# A minibinder against a sigma-70 region 4 protein

The target is an RNA polymerase sigma-70 region 4 domain-containing protein from Fusobacterium necrophorum, and the sequence used may be just one domain of it. The site is a largely helical surface near its C-terminus, mixing charged and hydrophobic side chains.

Target sequence: MTEKEIRKIIKQEIKQQVNEIRDIIEAENTYKRIEKMLYNYEFLKNRIPKLQENLENIVLKKCSGIAGGFGNTKYEYKSELEKIEDIRLRNEITIEKMQEIVNLIEYGIAEVKKDKYYEILELRYFEKLSIEKIAEKIGIGETTVKRHKNRLIQELRLIMFPEEFLQSF

Starting binder, 74 residues: SSIIEQMVEPKIQMVRLYADHAPGAFEARFGDGDGGEATEAQNRAAEAEMPPEAAEEYRSALSQFRSLRRRLNQ

Backbone model:
């Protein structure tokens, strides 16, 4: 299985399961979506381990409550275990989708990292400098910074969401 | 699909050639985001802005993209 095939599968799953994340990062178009993803990359990456830790603690606490006398019948105990398993599965699916988004961002960044103007992305989205300050730092015009920032985002769009430019199929 | 993934590379090459060699055409087409496939007028304007070697690379990438799109539509 190629990285391209894995990327396609991740993209399909992301679109299905990321409605709530999409609602938080709602974007006018794919270009703006990638900008928001890049601006929030470190937040997304750091959030996943915290959610995993919280999930483990919640599941353990629920199991302890059940073992300590929850329910007086076999059916009540079984139903509560099914509810705990359902909660665990829903949260694991959500965490998995967040990880797929982070992996997609990292894949896109790695593909464009060799670019002459890659530093523009880091300065703009990770260090959050203005276009004016980026132009000063690199020693080129603001229009050139804007053009190559736009170009890099267009390349990321094609790398990360290839099926969105082929609408008729 | 494998054809869709193959179409990415020539389109990235076209975007790079626009930005590097056709800044006016780039702004007209991509200033507010990707508007889709270029019109024939946009292609001619971009090629006219490019040096001959870049224009040839652009035509080759465009031909490759269109060939793949025809295969996808079959």
């Amino acid at each position: 299985m190629t990285e391209k095939e894995i990327r396609k599968i991740i993209k399909q799953e992301i679109k299905q399961q990321v409605n709530e994340i999409r609602d938080i990062i709602e974007a006018e178009n794919t270009y703006k979506r990638i900008e928001k993803m890049l601006y929030n990359y470190e937040f997304l990456k750091n959030r996943i381990p915290k959610l995993q830790e919280n999930l483990e603690n919640i599941v353990l606490k629920k199991c302890s409550g059940i073992a300590g006398g929850f329910g007086n019948t076999k059916y009540e105990y079984k139903s509560e275990l099914e509810k705990i398993e359902d909660i665990r599965l829903r949260n694991e699916i959500t965490i998995e989708k967040m990880q797929e988004i982070v992996n997609l961002i990292e894949y896109g960044i790695a593909e464009v990292k060799k670019d002459k103007y890659y530093e523009i992305l880091e300065l703009r989205y990770f260090e959050k400098l203005s276009i004016e300050k980026i132009a000063e730092k690199i020693g080129i015009g603001e229009t050139t910074v804007k053009r190559h920032k736009n170009r890099l985002i267009q390349e990321l769009r094609l790398i990360m969401f290839p099926e969105e430019f082929l609408q008729s199929f | 699909s494998s054809i869709i993934e193959q179409m990415v590379e020539p389109k990235i090459q076209m975007v790079r050639l626009y930005a590097d060699h056709a800044p006016g055409a780039f702004e007209a087409r991509f200033g507010d985001g990707d508007g889709g496939e270029a019109t024939e007028a946009q292609n001619r304007a971009a090629e006219a802005e490019m040096p001959p070697e870049a224009a040839e690379e652009y035509r080759s990438a465009l031909s490759q993209f269109r060939s793949l799109r025809r295969r996808l539509n079959q």

Every structure and binding outcome here comes from computation, and none has been measured.

At the start, the binder's first helix lies along target Arg151, Glu155, Leu158 and Ile159. Its second helix meets target Arg147, Asn150, Arg151 and Gln154, and the following loop reaches Arg157. Each round mutates the running best and is compared with it.

## Round 1: Position 20

The Asp20 to Ser variant is predicted to lose a great deal of affinity. Binder Asp20, in the first helix, only grazes target His148, yet with serine there is no reliable pose. That contact hardly explains the loss, though an acid may be useful near this basic stretch of the target. Asp20 stays.

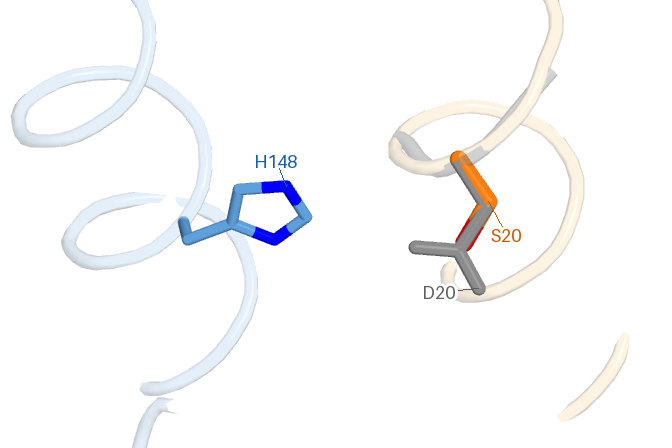
Asp20 to Ser on the earlier design's pose beside target His148, with the old side chain gray, the new one orange and target residues blue. Here and below, any dashes link polar atoms that lie close in one sampled model; the text follows the consensus of the predictions, so the two can differ.

## Round 2: Position 34

My read on Asp34 to Gln is a large loss in predicted affinity. This binder loop residue forms a salt bridge with target Arg157, and the variant cannot be docked with confidence. Glutamine is longer and neutral, so losing the charge pair is a plausible cause. Asp34 is kept.

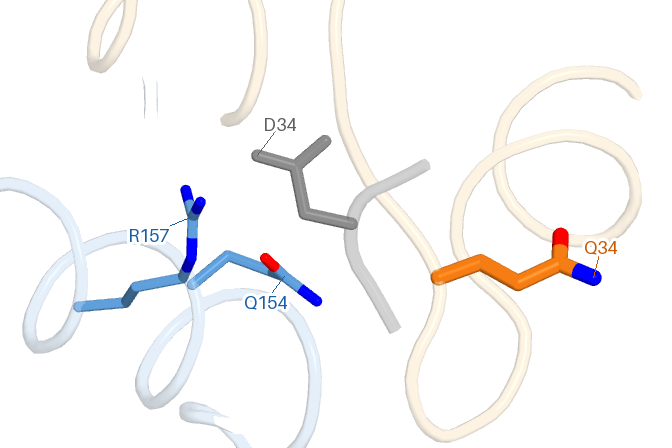
Asp34 to Gln on the earlier design's pose, with target Gln154 and Arg157.

## Round 3: Position 62

If Leu62 to Arg is introduced, binding is expected to improve. Neither side chain makes a lasting target contact from this spot in the binder's fourth helix, so the contacts don't explain the gain. The variant becomes the running best.

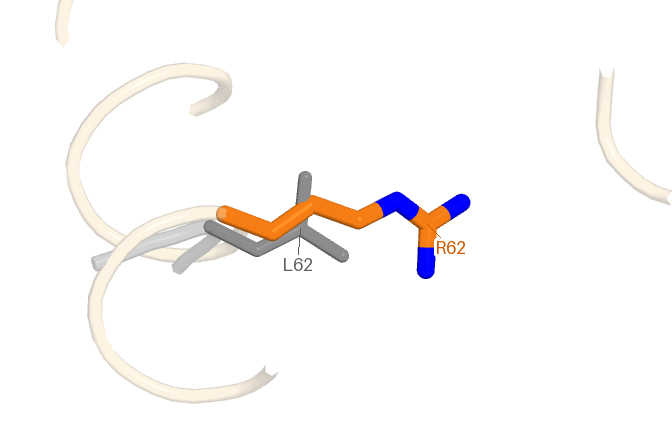
Leu62 to Arg, with no target residue close enough to draw.

## Round 4: Position 37

Glu37 to Asp leaves predicted affinity about where it was. In the binder's loop, the glutamate brushes target Ser168, while the shorter aspartate rests against Phe169. Trading one peripheral contact for another seems to matter little, and Glu37 remains.

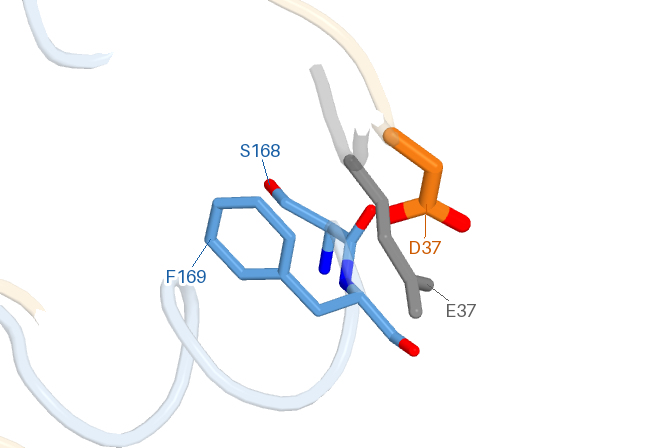
Glu37 to Asp, with target Ser168 and Phe169.

## Round 5: Positions 15, 30 and 56

Three mutations come together: Val15 to Ile, Phe30 to Tyr and Glu56 to Ala. The computed outcome is essentially no change.

In the binder's first helix, Ile15 sits more firmly against target Arg151 and Gln154 than valine does. In the second, Tyr30 preserves phenylalanine's packing on Gln154 and backbone hydrogen bond to Asn150. Position 56 stays off the interface, and binder Ser1 picks up a backbone hydrogen bond to target Glu163. The added contacts bring no net benefit, and the set is not carried forward.

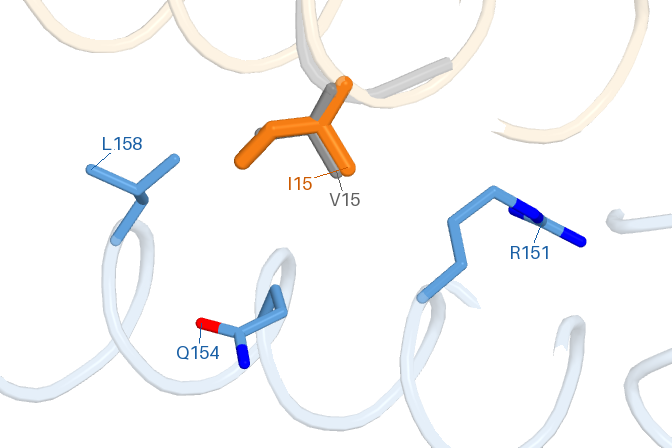
Val15 to Ile, with target Arg151, Gln154 and Leu158.

## Round 6: Position 19

The Ala19 to Ser variant loses affinity in the prediction. Both residues, in the binder's first helix, make a backbone hydrogen bond to target Arg147 and lie against Arg151. With the contacts unchanged, I can only infer that a hydroxyl fits poorly here, or that alanine supports the helix better. Ala19 stays.

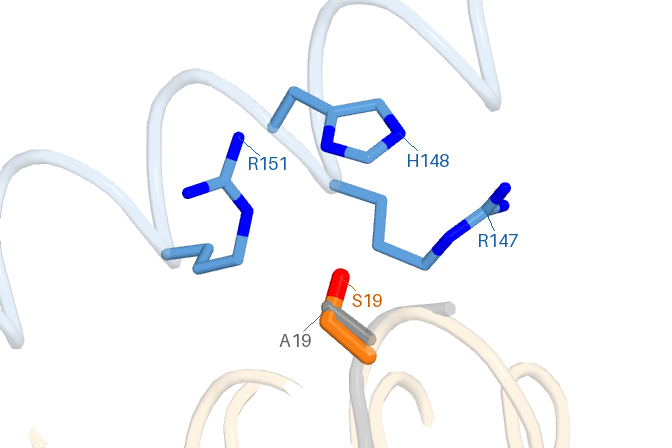
Ala19 to Ser, with target Arg147, His148 and Arg151.

## Round 7: Positions 16, 30 and 31

For Arg16 to Leu, Phe30 to Ile and Gly31 to Ile, my read is a steep fall in predicted affinity. No dependable pose emerges.

Leucine cannot make binder Arg16's salt bridge to target Glu155. Ile30 removes the ring lying on target Gln154, and Ile31 puts a branched side chain on a loop glycine that skims target Asn150. Any of these could be responsible, and none is kept.

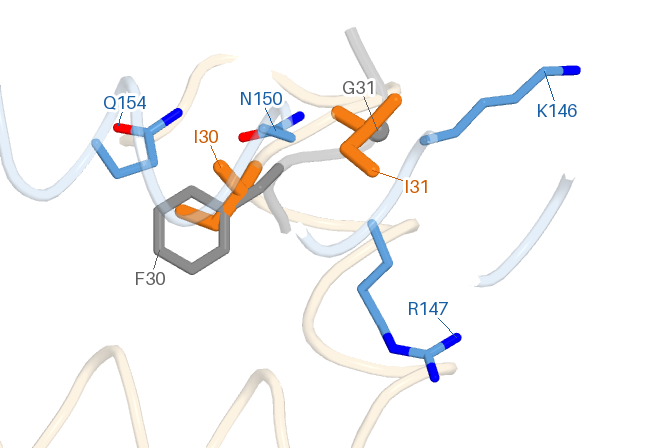
Phe30 to Ile and Gly31 to Ile on the earlier design's pose, with target Lys146, Arg147, Asn150 and Gln154.

## Round 8: Positions 7, 19 and 37

If Met7 to Arg, Ala19 to Thr and Glu37 to Asp are introduced, modelled binding weakens sharply.

Binder Arg7 keeps methionine's light touch on target Leu166 but loses Phe169, while binder Val8 gains packing on Leu166. Thr19 retains alanine's contacts and also presses on target Arg147. Asp37 has no persistent partner this time.

Asp37 was neutral alone, so suspicion falls on the other two. Threonine would echo the serine result, but this round doesn't isolate it. The set is dropped.

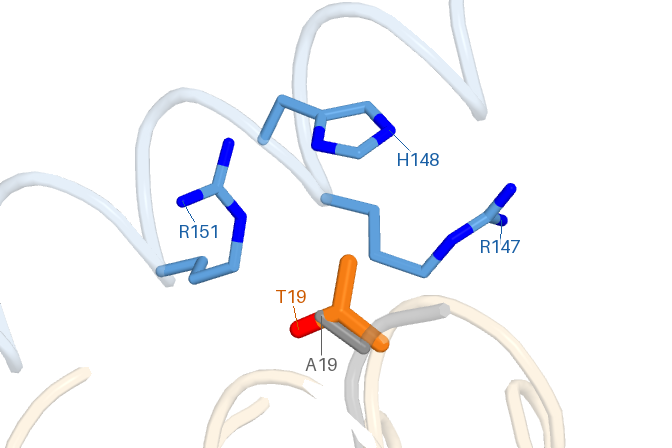
Ala19 to Thr, with target Arg147, His148 and Arg151.

## Round 9: Positions 26, 30 and 34

Phe26 to His, Phe30 to Leu and Asp34 to Glu together greatly weaken predicted affinity, leaving no trustworthy pose.

Binder Phe26 normally lies against target Arg147, Asn150 and Arg151, and histidine offers a smaller, more polar ring. Leu30 gives up the aromatic contact with target Gln154. Glu34 keeps its charge, but its extra length may misalign it with target Arg157. These effects can't be separated, and the running best stands.

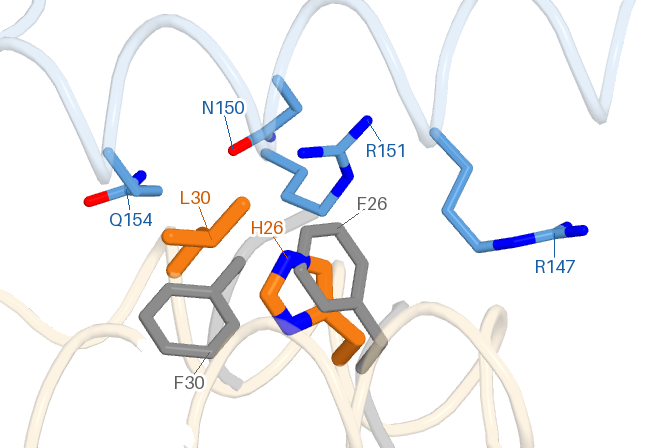
Phe26 to His and Phe30 to Leu on the earlier design's pose, with target Arg147, Asn150, Arg151 and Gln154.

## Round 10: Positions 23, 69 and 73

The binder takes Pro23 to Glu, Arg69 to Glu and Asn73 to Leu. The predicted outcome is a severe decline, and the complex cannot be placed reliably.

Binder Pro23 sits against target Arg147, and its rigidity may help position the second helix. In the fourth helix, Arg69 leans on target Phe169 and Asn73 just reaches it. Losing the proline or reversing the charge at 69 could each matter. None of the three is carried forward.

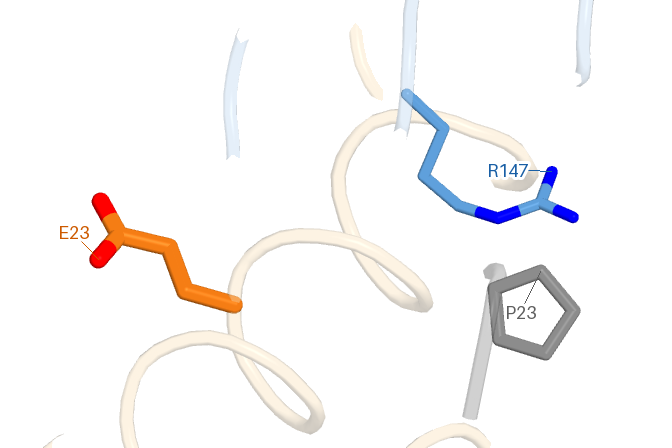
Pro23 to Glu on the earlier design's pose, with target Arg147.

## Round 11: Position 69

The Arg69 to Lys variant roughly keeps its predicted affinity. Lysine retains the positive charge but makes only glancing contact with target Phe169, which suggests that close packing there is dispensable. Arg69 remains.

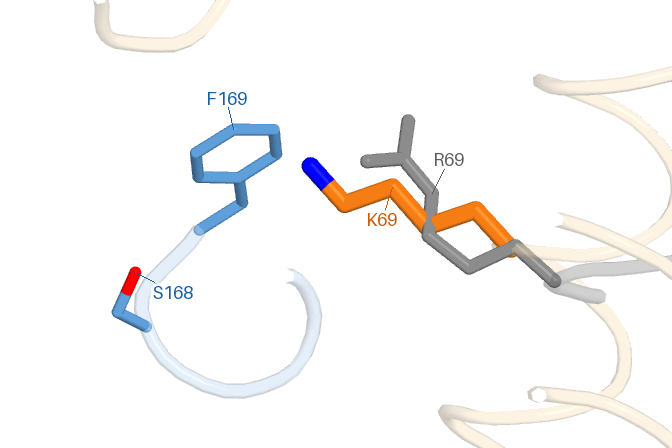
Arg69 to Lys, with target Ser168 and Phe169.

## Round 12: Positions 6, 12 and 57

My read on Gln6 to Glu, Ile12 to Arg and Glu57 to Tyr is a gain in predicted affinity.

In the binder's first helix, Ile12 packs against target Glu155, Leu158 and Ile159. Arginine keeps all of that, adds salt bridges to Glu111 and Glu155, and hydrogen-bonds to the Glu111 backbone. Its long aliphatic stem suits a hydrophobic patch with acids at the rim. Binder Arg16 also now packs on target Arg151, without the earlier close approach of their like charges.

Positions 6 and 57 make no stable target contact. Arg12 is therefore the likeliest contributor, though it is never tested alone. All three mutations enter the running best.

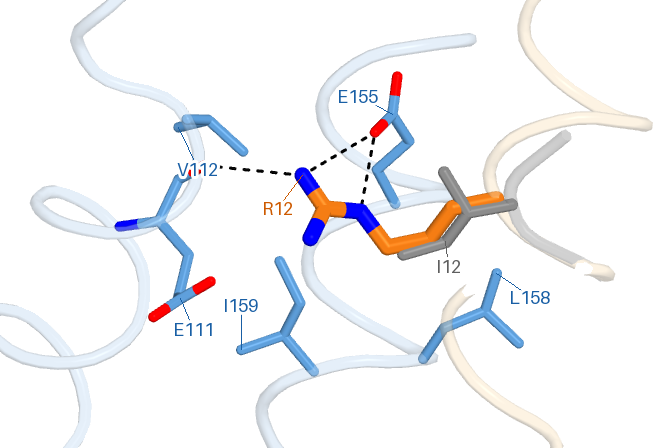
Ile12 to Arg, with target Glu111, Val112, Glu155, Leu158 and Ile159.

## Round 13: Positions 8, 16 and 73

If Val8 to Asp, Arg16 to Met and Asn73 to Val are introduced, binding is expected to weaken drastically. The variant has no convincing pose.

Binder Asp8 puts a charge where valine meets target Leu158, and Met16 forfeits the salt bridge to target Glu155. Asn73 has no regular contact to lose. The first two are the natural suspects, but neither is isolated, and the set is discarded.

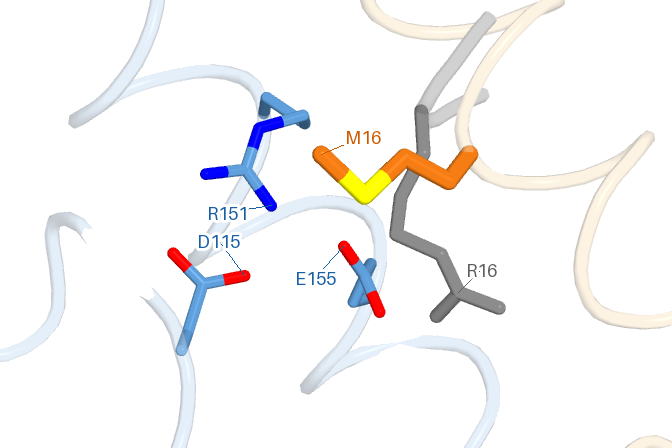
Arg16 to Met on the earlier design's pose, with target Asp115, Arg151 and Glu155.

## Round 14: Position 26

Phe26 to Met weakens predicted affinity. Methionine still reaches target Arg147, Asn150 and Arg151, and binder Val15 gains packing on Gln154. However, binder Arg12 loses its hydrogen bond to the Glu111 backbone, and binder Arg16 again comes near the positive charge of Arg151. A flat aromatic face probably suits the two target arginines better than a flexible chain does. Phe26 stays.

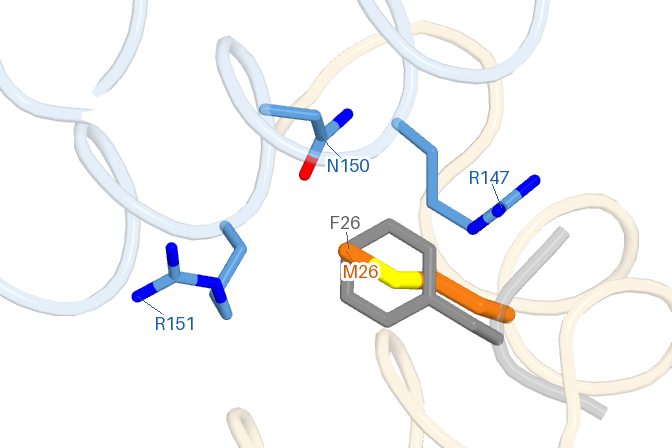
Phe26 to Met, with target Arg147, Asn150 and Arg151.

## Round 15: Position 26

The mutation is Phe26 to Leu, and the computed outcome is a large decline. Leucine only skims target Arg147 and Asn150 and no longer reaches Arg151. Binder Pro23 comes off Arg147, Arg12 loses its hydrogen bond to Glu111, and the backbone bond to Asn150 passes from Phe30 to Gly31.

Binder Asp32 finds new partners in target Tyr31 and Lys32, but these don't compensate. I infer that leucine, with neither the ring nor methionine's reach, lets this region shift. Phe26 is retained.

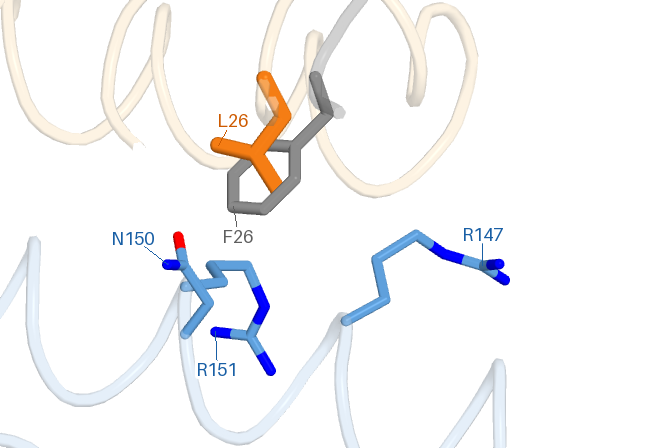
Phe26 to Leu, with target Arg147, Asn150 and Arg151.

## What the target wants from a binder

The best design overall comes from round 12 and carries Gln6 to Glu, Ile12 to Arg, Glu57 to Tyr and Leu62 to Arg. It is predicted to bind far better than the start, with a confidently modelled interface.

Final binder: SSIIEEMVEPKRQMVRLYADHAPGAFEARFGDGDGGEATEAQNRAAEAEMPPEAAEYYRSARSQFRSLRRRLNQ

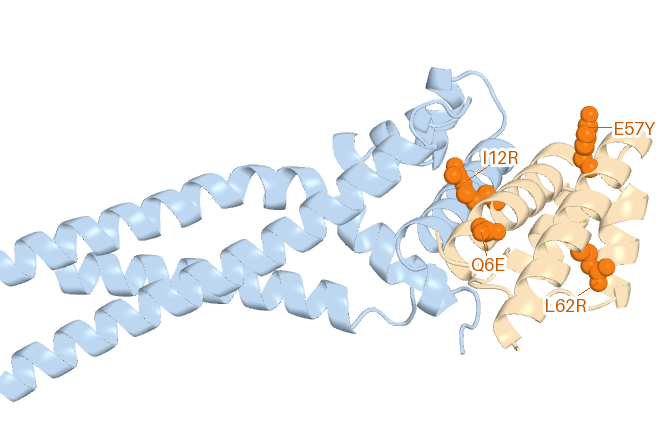
The final complex, with the target pale blue, the binder pale orange and side chains that differ from the start as orange spheres.

Along the binder's first helix, the predictions favor nonpolar contact: Ile4 on target Pro162 and Glu163, Val8 and the Lys11 stem on Leu158, and Val15 on Arg151. Phe65 adds packing on target Leu166 from the fourth helix. The best design pairs arginines at 12 and 16 with target Glu155, and Arg12 also reaches Glu111, though the evidence for both comes from combined mutations.

Against the target's basic stretch, the predictions favor a small alanine at 19, phenylalanine at 26, and aspartates at 20 and 34, the latter paired with Arg157. More tentatively, they support proline at 23 and an aromatic ring at 30. Conservative swaps at 37 and 69 make little difference, and Arg62 helps for reasons the contacts don't reveal.

The predictions argue most directly against serine at 19 or 20, glutamine at 34, and methionine or especially leucine at 26. An acid at 8 and uncharged replacements at 16 also look risky, although they appear only alongside other mutations.